# Antibody Fv variants against a Sporosarcina sterol-binding protein

The target is a sterol-binding protein from Sporosarcina.

Target sequence: MVIEYEKGLQQTWLEIERKLNDDSAPIQGLNVSYGFNLSGEESGNYVLVFADNQASVTAKETDEADCTLTMKVEDFYKLLAGKLNTTTAFMMGKLKVKGSLGLALKLENILTQYRF

Starting Fv, with VH and VL each numbered sequentially: VH: EVQLVESGGGLVQPGGSLRLSCAASGFTFSYFGMNWVRQAPGKGLEWVGEIQSKAKSYTTHYAESVKGRFTISRDDSKNSLYLQMNSLKTEDTAVYYCARDPDPDGEEMTPEDQIDPWGQGTTVTVSS VL: DIVMTQTPLSLSVTPGQPASISCKSSQSVLEPLGFNGLNWVLQKPGQSPQRLIYEGIIRFSGVPDRFSGSGSGTDFTLKISRVEAEDVGVYYCMQTLPPRTFGQGTKLEIK

A model of the two together, with the target as the first chain:
Amino acid sequence: MVIEYEKGLQQTWLEIERKLNDDSAPIQGLNVSYGFNLSGEESGNYVLVFADNQASVTAKETDEADCTLTMKVEDFYKLLAGKLNTTTAFMMGKLKVKGSLGLALKLENILTQYRF
Amino acid sequence: EVQLVESGGGLVQPGGSLRLSCAASGFTFSYFGMNWVRQAPGKGLEWVGEIQSKAKSYTTHYAESVKGRFTISRDDSKNSLYLQMNSLKTEDTAVYYCARDPDPDGEEMTPEDQIDPWGQGTTVTVSS
Amino acid sequence: DIVMTQTPLSLSVTPGQPASISCKSSQSVLEPLGFNGLNWVLQKPGQSPQRLIYEGIIRFSGVPDRFSGSGSGTDFTLKISRVEAEDVGVYYCMQTLPPRTFGQGTKLEIK
């Protein structure tokens, strides 16, 4: 096991928020909220909001998000690493989507422009 | 199996009325917006109108060419979509299709929702 | 109403060659939530229409991966990487902001 494995989900979200705000070009002009219902050995509910050319992450219920992704945390890390195909994961039942599959694909495209 | 079946087409005189039906099966009808699309002989596709799902309060929209003459309704308990056509014109002669919106409103998506159901259409002929 | 303009209106393609169809809207078709309200529809000879792609990029189940959509806002493209005989028909783009509107259609033929 390496130190990176022990940083945890909350620290991962802080890094995501920081990097999106450090280079906000991919989120310019967006006004959308993404819910994440993450499960596994780590779990949590998070809402990522793109608004005013900024990203913000809050640990909270996802009921009002425009697009909600339900997945295991291990698959979430694969998504961040560019190793998860959203359409395939949805068809296989590894990813549940409420809202729009197009918004989920847009999110995948945004996140893969960064290294986390 | 996801299906849409149109019915109620026929020959009608200008100024007459006709009611089309679309029977849905194989999906939760109430979760989806529904559309009517028509095609005049030898012409392209024309959107006629829509009725949104229960979650969006059954809101309707119409193409300008039919507004005031056509009324879209649905009965979720019968999995049925309707098109009431009044004051028919020869320009309304077409094959009429019903089509479902691709995503459910406010509900979790399923892989079955990635099927795009269209019926075979029902023919309306408006002729004196 | 949003006007959808397709180019070309007709094209003739040798089997195995790529094809590309452009669709331009008179106004942005970007939905309030940041996705594009744009469908691609194919009508094969003698058949009902079938949607190939929705939201500009998402293939419906059963649509071959040689079909791909791209573009955003006002400019959209449907690409067929290798045209097959079964691809003949009329291709329409349609925007989904009410009132919804179709393009004029693009007839694809095999030469």
């Amino acid at each position: 096991m390496v130190i990176e494995y022990e940083k945890g989900l909350q620290q991962t979200w802080l890094e995501i928020e920081r990097k999106l705000n450090d280079d906000s070009a991919p989120i310019q002009g967006l006004n959308v909220s993404y819910g994440f219902n993450l499960s596994g050995e780590e779990s949590g509910n998070y809402v990522l909001v793109f608004a005013d050319n900024q990203a913000s992450v809050t640990a909270k219920e996802t009921d009002e998000a425009d697009c909600t992704l339900t997945m295991k945390v291990e698959d979430f890390y694969k998504l961040l690493a560019g190793k998860l195909n959203t359409t395939t994961a949805f068809m296989m039942g590894k990813l549940k989507v409420k809202g729009s599959l197009g918004l989920a694909l847009k999110l995948e495209n945004i996140l893969t422009q960064y290294r986390f | 199996e996801v299906q849409l079946v149109e019915s109620g087409g026929g020959l009608v005189q200008p100024g007459g009325s006709l009611r089309l039906s679309c029977a849905a099966s194989g999906f939760t009808f109430s979760y989806f917006g529904m559309n009517w699309v028509r095609q005049a002989p030898g012409k392209g596709l024309e959107w006629v109108g829509e009725i949104q799902s229960k979650a969006k309060s059954y809101t309707t929209h119409y193409a300008e060419s039919v507004k005031g003459r056509f009324t879209i309704s649905r009965d979720d308990s019968k999995n049925s979509l309707y098109l009431q056509m009044n004051s028919l014109k020869t320009e309304d002669t077409a094959v009429y299709y019903c089509a479902r919106d691709p995503d459910p409103d406010g509900e979790e998506m399923t892989p079955e929702d990635q099927i795009d159901p269209w019926g075979q259409g029902t023919t309306v002929t408006v002729s004196s | 109403d949003i006007v959808m303009t397709q180019t070309p209106l007709s094209l003739s393609v040798t089997p195995g060659q790529p094809a590309s169809i452009s669709c331009k809207s008179s106004q942005s078709v970007l939905e309030p939530l940041g996705f594009n309200g744009l469908n691609w529809v194919l009508q094969k000879p003698g058949q009902s229409p079938q949607r190939l792609i929705y939201e500009g990029i998402i293939r419906f189940s059963g649509v071959p991966d040689r079909f791909s959509g791209s573009g955003s806002g006002t400019d959209f493209t449907l690409k067929i990487s290798r045209v097959e005989a079964e691809d003949v028909g009329v291709y329409y783009c349609m925007q989904t902001l009410p009132p919804r509107t179709f393009g004029q259609g693009t007839k694809l033929e095999i030469k």

All structures and binding outcomes here are computed, and none has been tested by experiment.

## Aspartate in place of VH Glu108

Given aspartate in place of VH Glu108, predicted binding to the target stays level. The glutamate, in CDR-H3, rests against target Lys96, whereas the shorter aspartate keeps the charge but only grazes target Lys96, Val97 and Lys98. Close packing here appears to matter little. The starting Fv remains the working design.

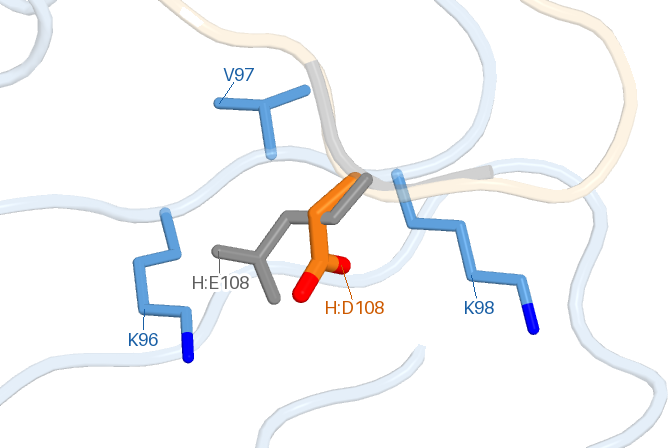
Aspartate (orange) in place of VH Glu108 (gray), with target Lys96, Val97 and Lys98 in blue. Throughout, dashed lines are the polar contacts of just the one model drawn; some don't hold up in repeat predictions, and the text doesn't count them.

## Glycine in place of VH Gln114

Introducing glycine in place of VH Gln114 sharply lowers the binder's predicted affinity. The CDR-H3 glutamine lies against Phe90 on a target helix, and with glycine the model yields no reliable bound arrangement. Removing the side chain may both leave a gap and make the loop too flexible. The working design keeps glutamine.

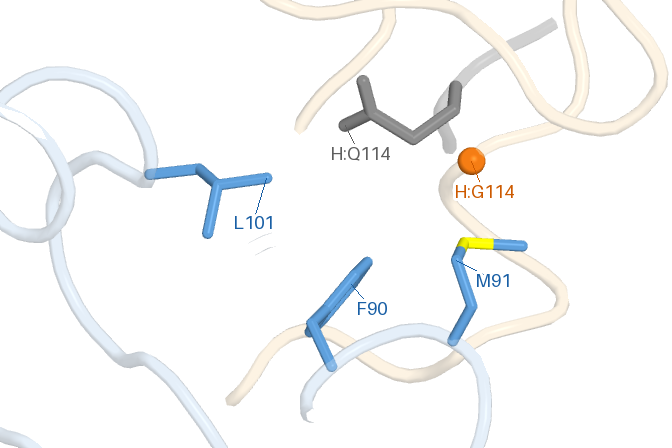
Glycine in place of VH Gln114, with target Phe90, Met91 and Leu101.

## Glutamine in place of VL Glu55

With glutamine in place of VL Glu55, the binder is expected to bind much as before. Both CDR-L2 side chains form hydrogen bonds to target Ser100 and the backbone of target Gly102, which suggests that a neutral polar group serves as well as a charged one. Nearby, VL Ile58 loses its contact with target Gly102. The substitution is not carried forward.

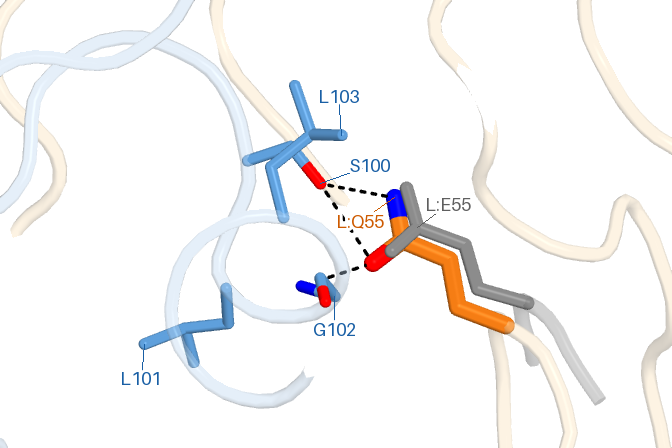
Glutamine in place of VL Glu55, with target Ser100 through Leu103.

## Glutamate in place of VH Asp103 and tyrosine in place of VL Phe35

This candidate has glutamate in place of VH Asp103 and tyrosine in place of VL Phe35, and its modeled hold on the target is tighter. In CDR-H3, the aspartate only skims target Gly99 and Ser100. Glutamate, longer by a methylene, settles against target Ser100 and forms a hydrogen bond to the backbone of target Leu101. In CDR-L1, tyrosine meets target Leu103 as phenylalanine does. Elsewhere, VL Ile58 loses contact with target Gly102.

The added reach of glutamate is a plausible cause, but the effects of the two substitutions cannot be separated. Both enter the working design.

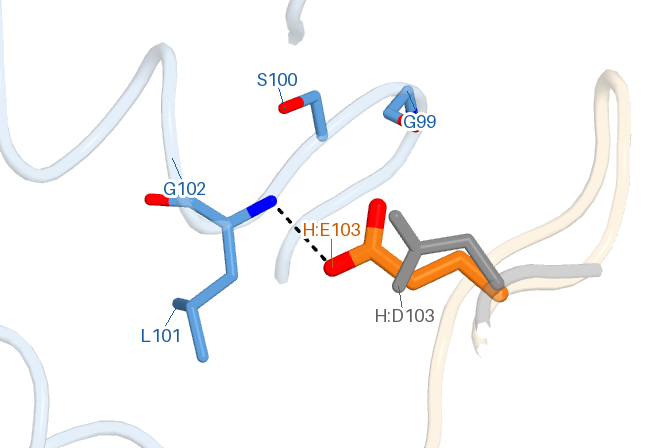
Glutamate in place of VH Asp103, with target Gly99 through Gly102.

## Valine in place of VL Ile58

Predicted binding with valine in place of VL Ile58 is tentatively improved. The CDR-L2 isoleucine touches Leu101 and Leu105 on a target helix, and the smaller valine retains only Leu101. Meanwhile, VH Gln114 shifts from target Phe90 to target Leu101. A more compact hydrophobic group may let the neighboring loops seat better, although the contacts do not establish this. Valine joins the working design.

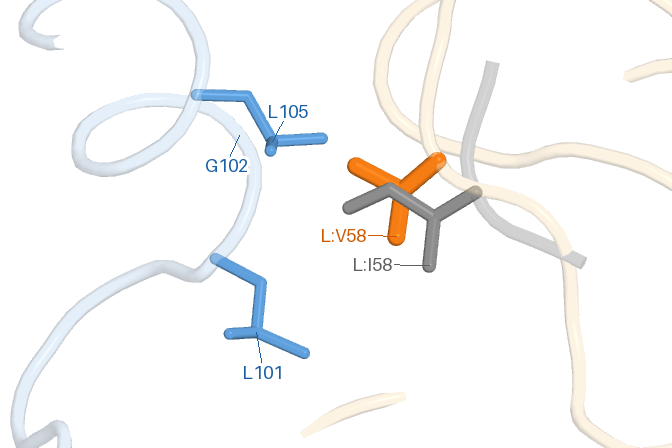
Valine in place of VL Ile58, with target Leu101, Gly102 and Leu105.

## Isoleucine in place of VL Ser61

Given isoleucine in place of VL Ser61, computed binding holds steady. The CDR-L2 serine scarcely reaches target Met91, while isoleucine makes a fuller hydrophobic contact with it. That added contact brings no evident benefit, and the working design retains serine.

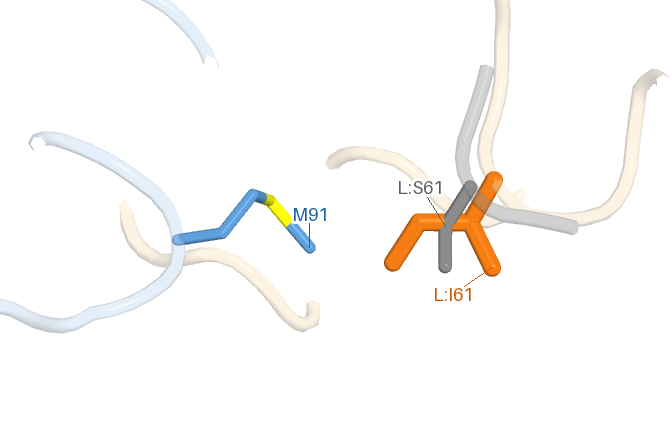
Isoleucine in place of VL Ser61, with target Met91.

## Glutamine in place of VL Leu33

Introducing glutamine in place of VL Leu33 raises predicted affinity. Both CDR-L1 residues sit against target Val32, Asp66 and Leu103, so a change of partners does not explain the gain. The amide may be a better neighbor for the charged target Asp66, while the methylenes still suit the nonpolar residues. Glutamine is carried into the working design.

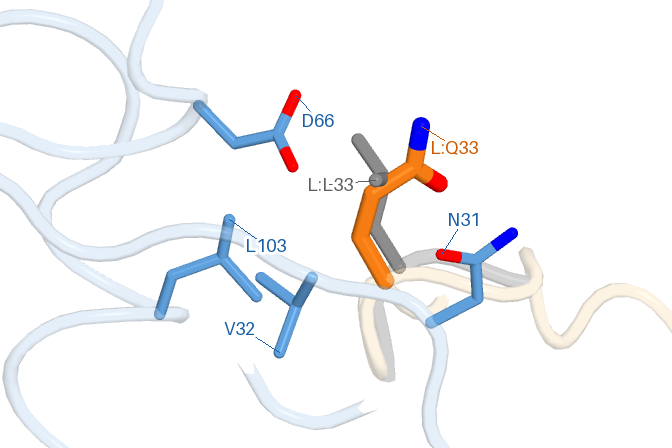
Glutamine in place of VL Leu33, with target Asn31, Val32, Asp66 and Leu103.

## Glutamine in place of VL Tyr54

With glutamine in place of VL Tyr54, the binder is predicted to bind less avidly. This framework tyrosine only brushes target Leu101, and glutamine makes no consistent contact with the target. So marginal a contact hardly accounts for the loss, and the aromatic ring may instead support the adjacent binding loops. Tyrosine stays.

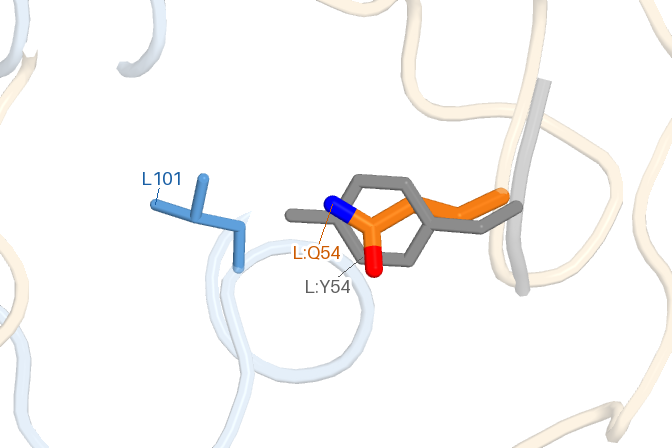
Glutamine in place of VL Tyr54, with target Leu101.

## Aspartate in place of VH Gly106

The substitution is aspartate in place of VH Gly106, and the modeled hold is neither tighter nor looser. Either residue at this CDR-H3 position makes only glancing contact with target Lys98. An acid could in principle pair with that lysine, but no salt bridge appears. The working design keeps glycine.

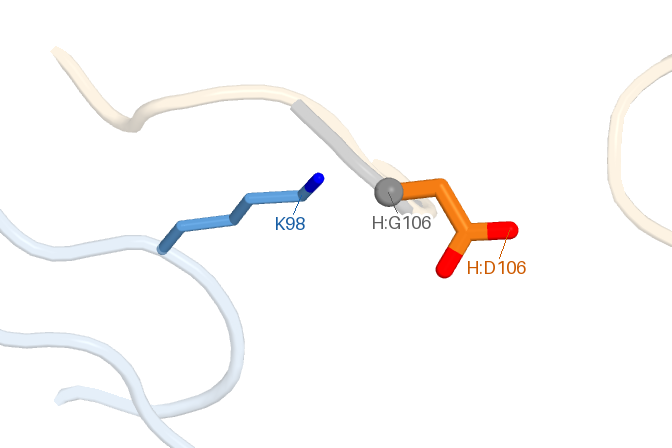
Aspartate in place of VH Gly106, with target Lys98.

## Phenylalanine in place of VL Gln33

Binding with phenylalanine in place of VL Gln33 is, as a tentative prediction, greatly reduced. Glutamine contacts target Val32, Asp66 and Leu103, but the ring keeps only Asp66, a poor partner for a nonpolar group. The backbone hydrogen bond between VL Pro32 and target Asn31 also disappears. A bulky, rigid side chain probably displaces this part of CDR-L1. Glutamine is retained.

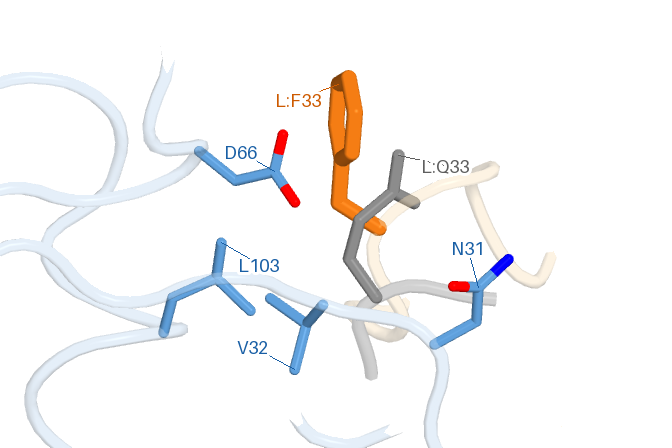
Phenylalanine in place of VL Gln33, with target Asn31, Val32, Asp66 and Leu103.

## Phenylalanine in place of VH Met109

Given phenylalanine in place of VH Met109, predicted binding drops. The CDR-H3 methionine nestles among target Phe90, Val97, Gly99, Ser100 and Leu101, and forms a backbone-to-backbone hydrogen bond with the target strand at Val97. Phenylalanine preserves all of this and adds target Lys98, while VH Gln114 regains target Phe90.

The contacts therefore leave the drop unexplained. Flexible methionine may simply fit the site with less strain than a ring, and it remains in the working design.

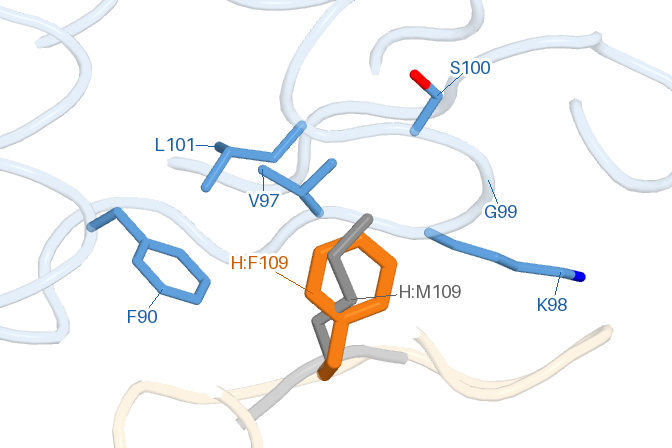
Phenylalanine in place of VH Met109, with target Phe90 and Val97 through Leu101.

## Valine in place of VH Ile115

Introducing valine in place of VH Ile115 preserves the computed affinity. Neither residue at this CDR-H3 position engages the target consistently, so trimming a carbon has little to alter at the interface. The working design is unchanged.

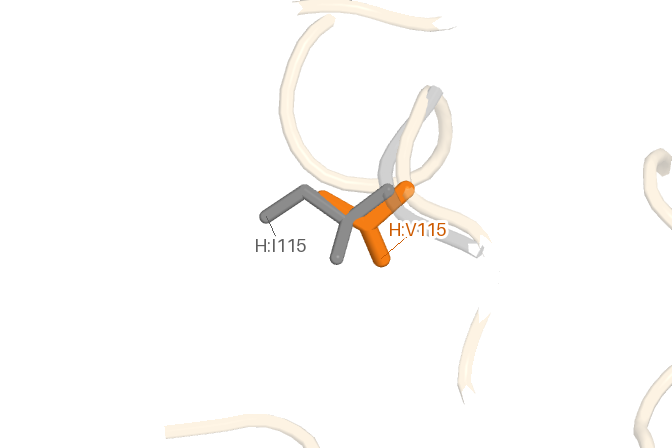
Valine in place of VH Ile115, with no target residue near enough to be drawn.

## Aspartate in place of VH Glu103 and lysine in place of VL Glu55

With aspartate in place of VH Glu103 and lysine in place of VL Glu55, the binder is expected to bind far less avidly. The aspartate loses the hydrogen bond to the backbone of target Leu101 and only skirts target Gly99 through Leu101. The lysine still bonds to target Ser100 but gives up both the hydrogen bond and the packing with target Gly102. Elsewhere, VL Val58 gains contact with target Leu105.

Backbone NH groups near the start of a helix often favor hydrogen-bond acceptors. Aspartate may be too short to reach them, and the charged amine of lysine cannot accept such a bond. The share of the loss due to each is unknown, and neither is kept.

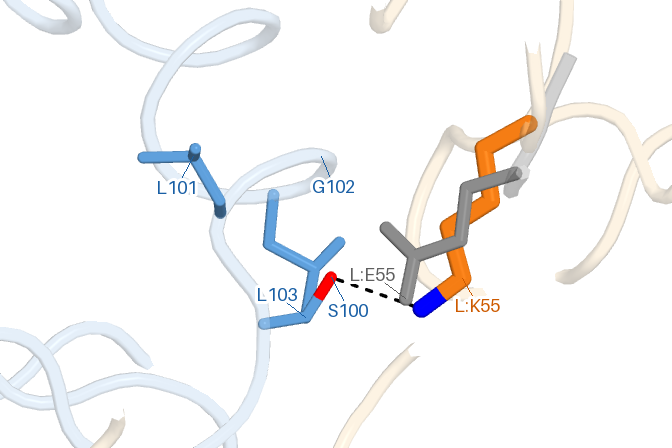
Lysine in place of VL Glu55, with target Ser100 through Leu103.

## Glutamine in place of VH Glu107

This candidate carries glutamine in place of VH Glu107, and its predicted hold on the target is about the same. Both CDR-H3 residues lie at the fringe of target Lys98 and Gly99, so the negative charge seems to contribute little despite the nearby lysine. Glutamate stays.

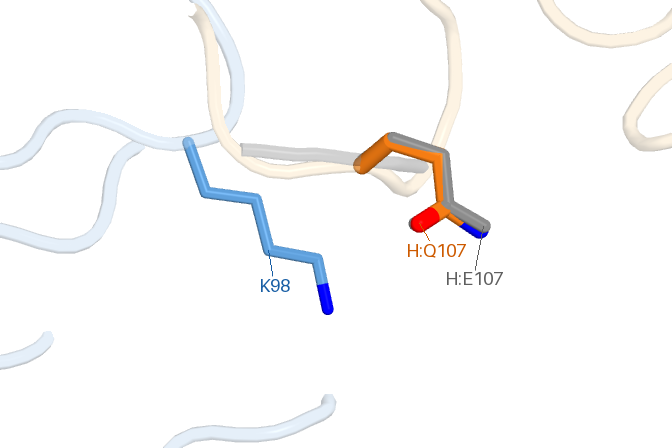
Glutamine in place of VH Glu107, with target Lys98.

## Methionine in place of VH Gln114

Modeled binding with methionine in place of VH Gln114 is tentatively unchanged. In the working design, glutamine leans on target Leu101. Methionine spans target Phe90 and Leu101, while VH Met109 loses contact with target Ser100. Taken with the glycine candidate, this suggests that having a long side chain here matters more than its polarity. The substitution is not adopted.

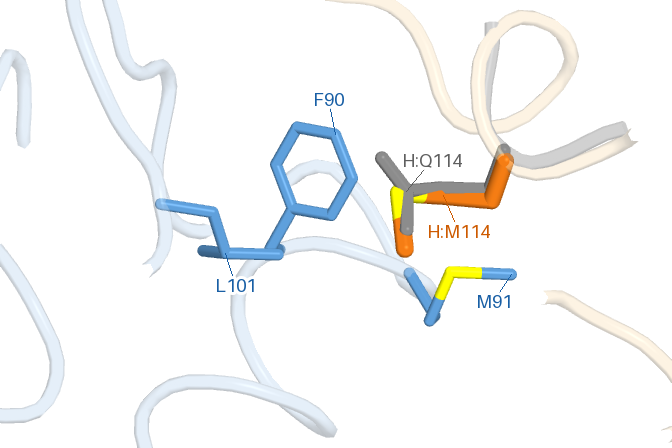
Methionine in place of VH Gln114, with target Phe90, Met91 and Leu101.

## Isoleucine in place of VH Glu103

Given isoleucine in place of VH Glu103, predicted binding stays level. Isoleucine still rests against target Ser100 but cannot make the hydrogen bond to the backbone of target Leu101, and VH Met109 loses its own contact with target Ser100. The hydrogen bond thus seems dispensable, perhaps because isoleucine keeps the packing without the cost of burying a charge. The working design keeps glutamate.

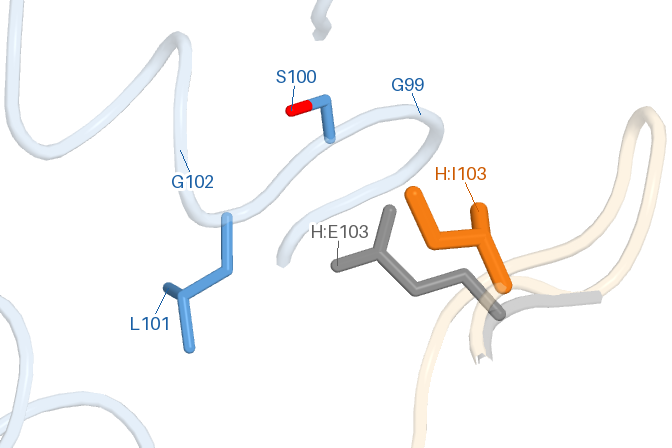
Isoleucine in place of VH Glu103, with target Gly99 through Gly102.

## The resulting design

The best design overall has glutamate in place of VH Asp103, glutamine in place of VL Leu33, tyrosine in place of VL Phe35 and valine in place of VL Ile58. Its predicted binding is far better than that of the starting Fv, and its interface is modeled with moderate confidence.

Final sequence: VH: EVQLVESGGGLVQPGGSLRLSCAASGFTFSYFGMNWVRQAPGKGLEWVGEIQSKAKSYTTHYAESVKGRFTISRDDSKNSLYLQMNSLKTEDTAVYYCARDPEPDGEEMTPEDQIDPWGQGTTVTVSS VL: DIVMTQTPLSLSVTPGQPASISCKSSQSVLEPQGYNGLNWVLQKPGQSPQRLIYEGIVRFSGVPDRFSGSGSGTDFTLKISRVEAEDVGVYYCMQTLPPRTFGQGTKLEIK

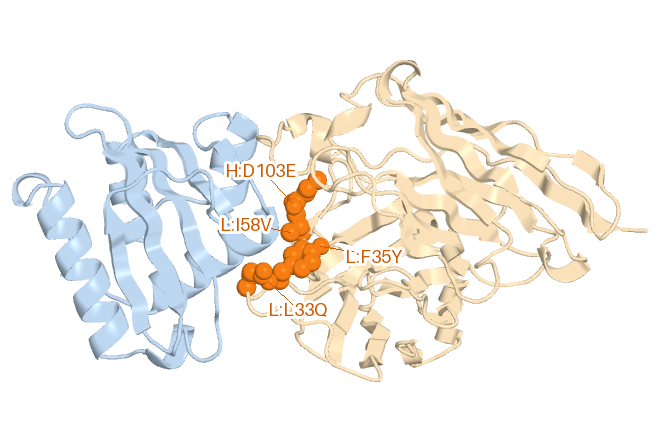
The final complex, with the target in pale blue, the binder in pale orange and the side chains that differ from the start as orange spheres.

## What the predictions favor against this target

The predictions favor a binder that surrounds target Val97 through Lys106, where a strand leads through a short loop into a helix, and also covers target Phe90 and Met91. In CDR-H3, VH Met109 combines broad packing with a backbone hydrogen bond, flanked by VH Glu108 on target Lys96 and VH Pro111 on target Phe90 and Met91. VH position 114 suits a long side chain, either glutamine or methionine. VH position 103 accepts glutamate or isoleucine, both of which lie against target Ser100.

In CDR-L2, VL position 55 suits a hydrogen-bond acceptor, glutamate or glutamine, facing target Ser100 and Gly102. Compact valine is preferred at VL position 58, with VL Ile57 covering target Leu105 and framework VL Tyr54 left intact. In CDR-L1, polar, flexible glutamine is favored at VL position 33, where the backbones of neighboring VL Pro32 and Gly34 bond to target Asn31 and Lys106, respectively.

Added contacts alone do not ensure better predicted binding, and the substitutions tried at VH positions 106, 107, 108 and 115 and VL position 61 make little difference. The predictions disfavor phenylalanine at VH position 109 or VL position 33, glycine at VH position 114, glutamine at VL position 54, and lysine at VL position 55 combined with aspartate at VH position 103.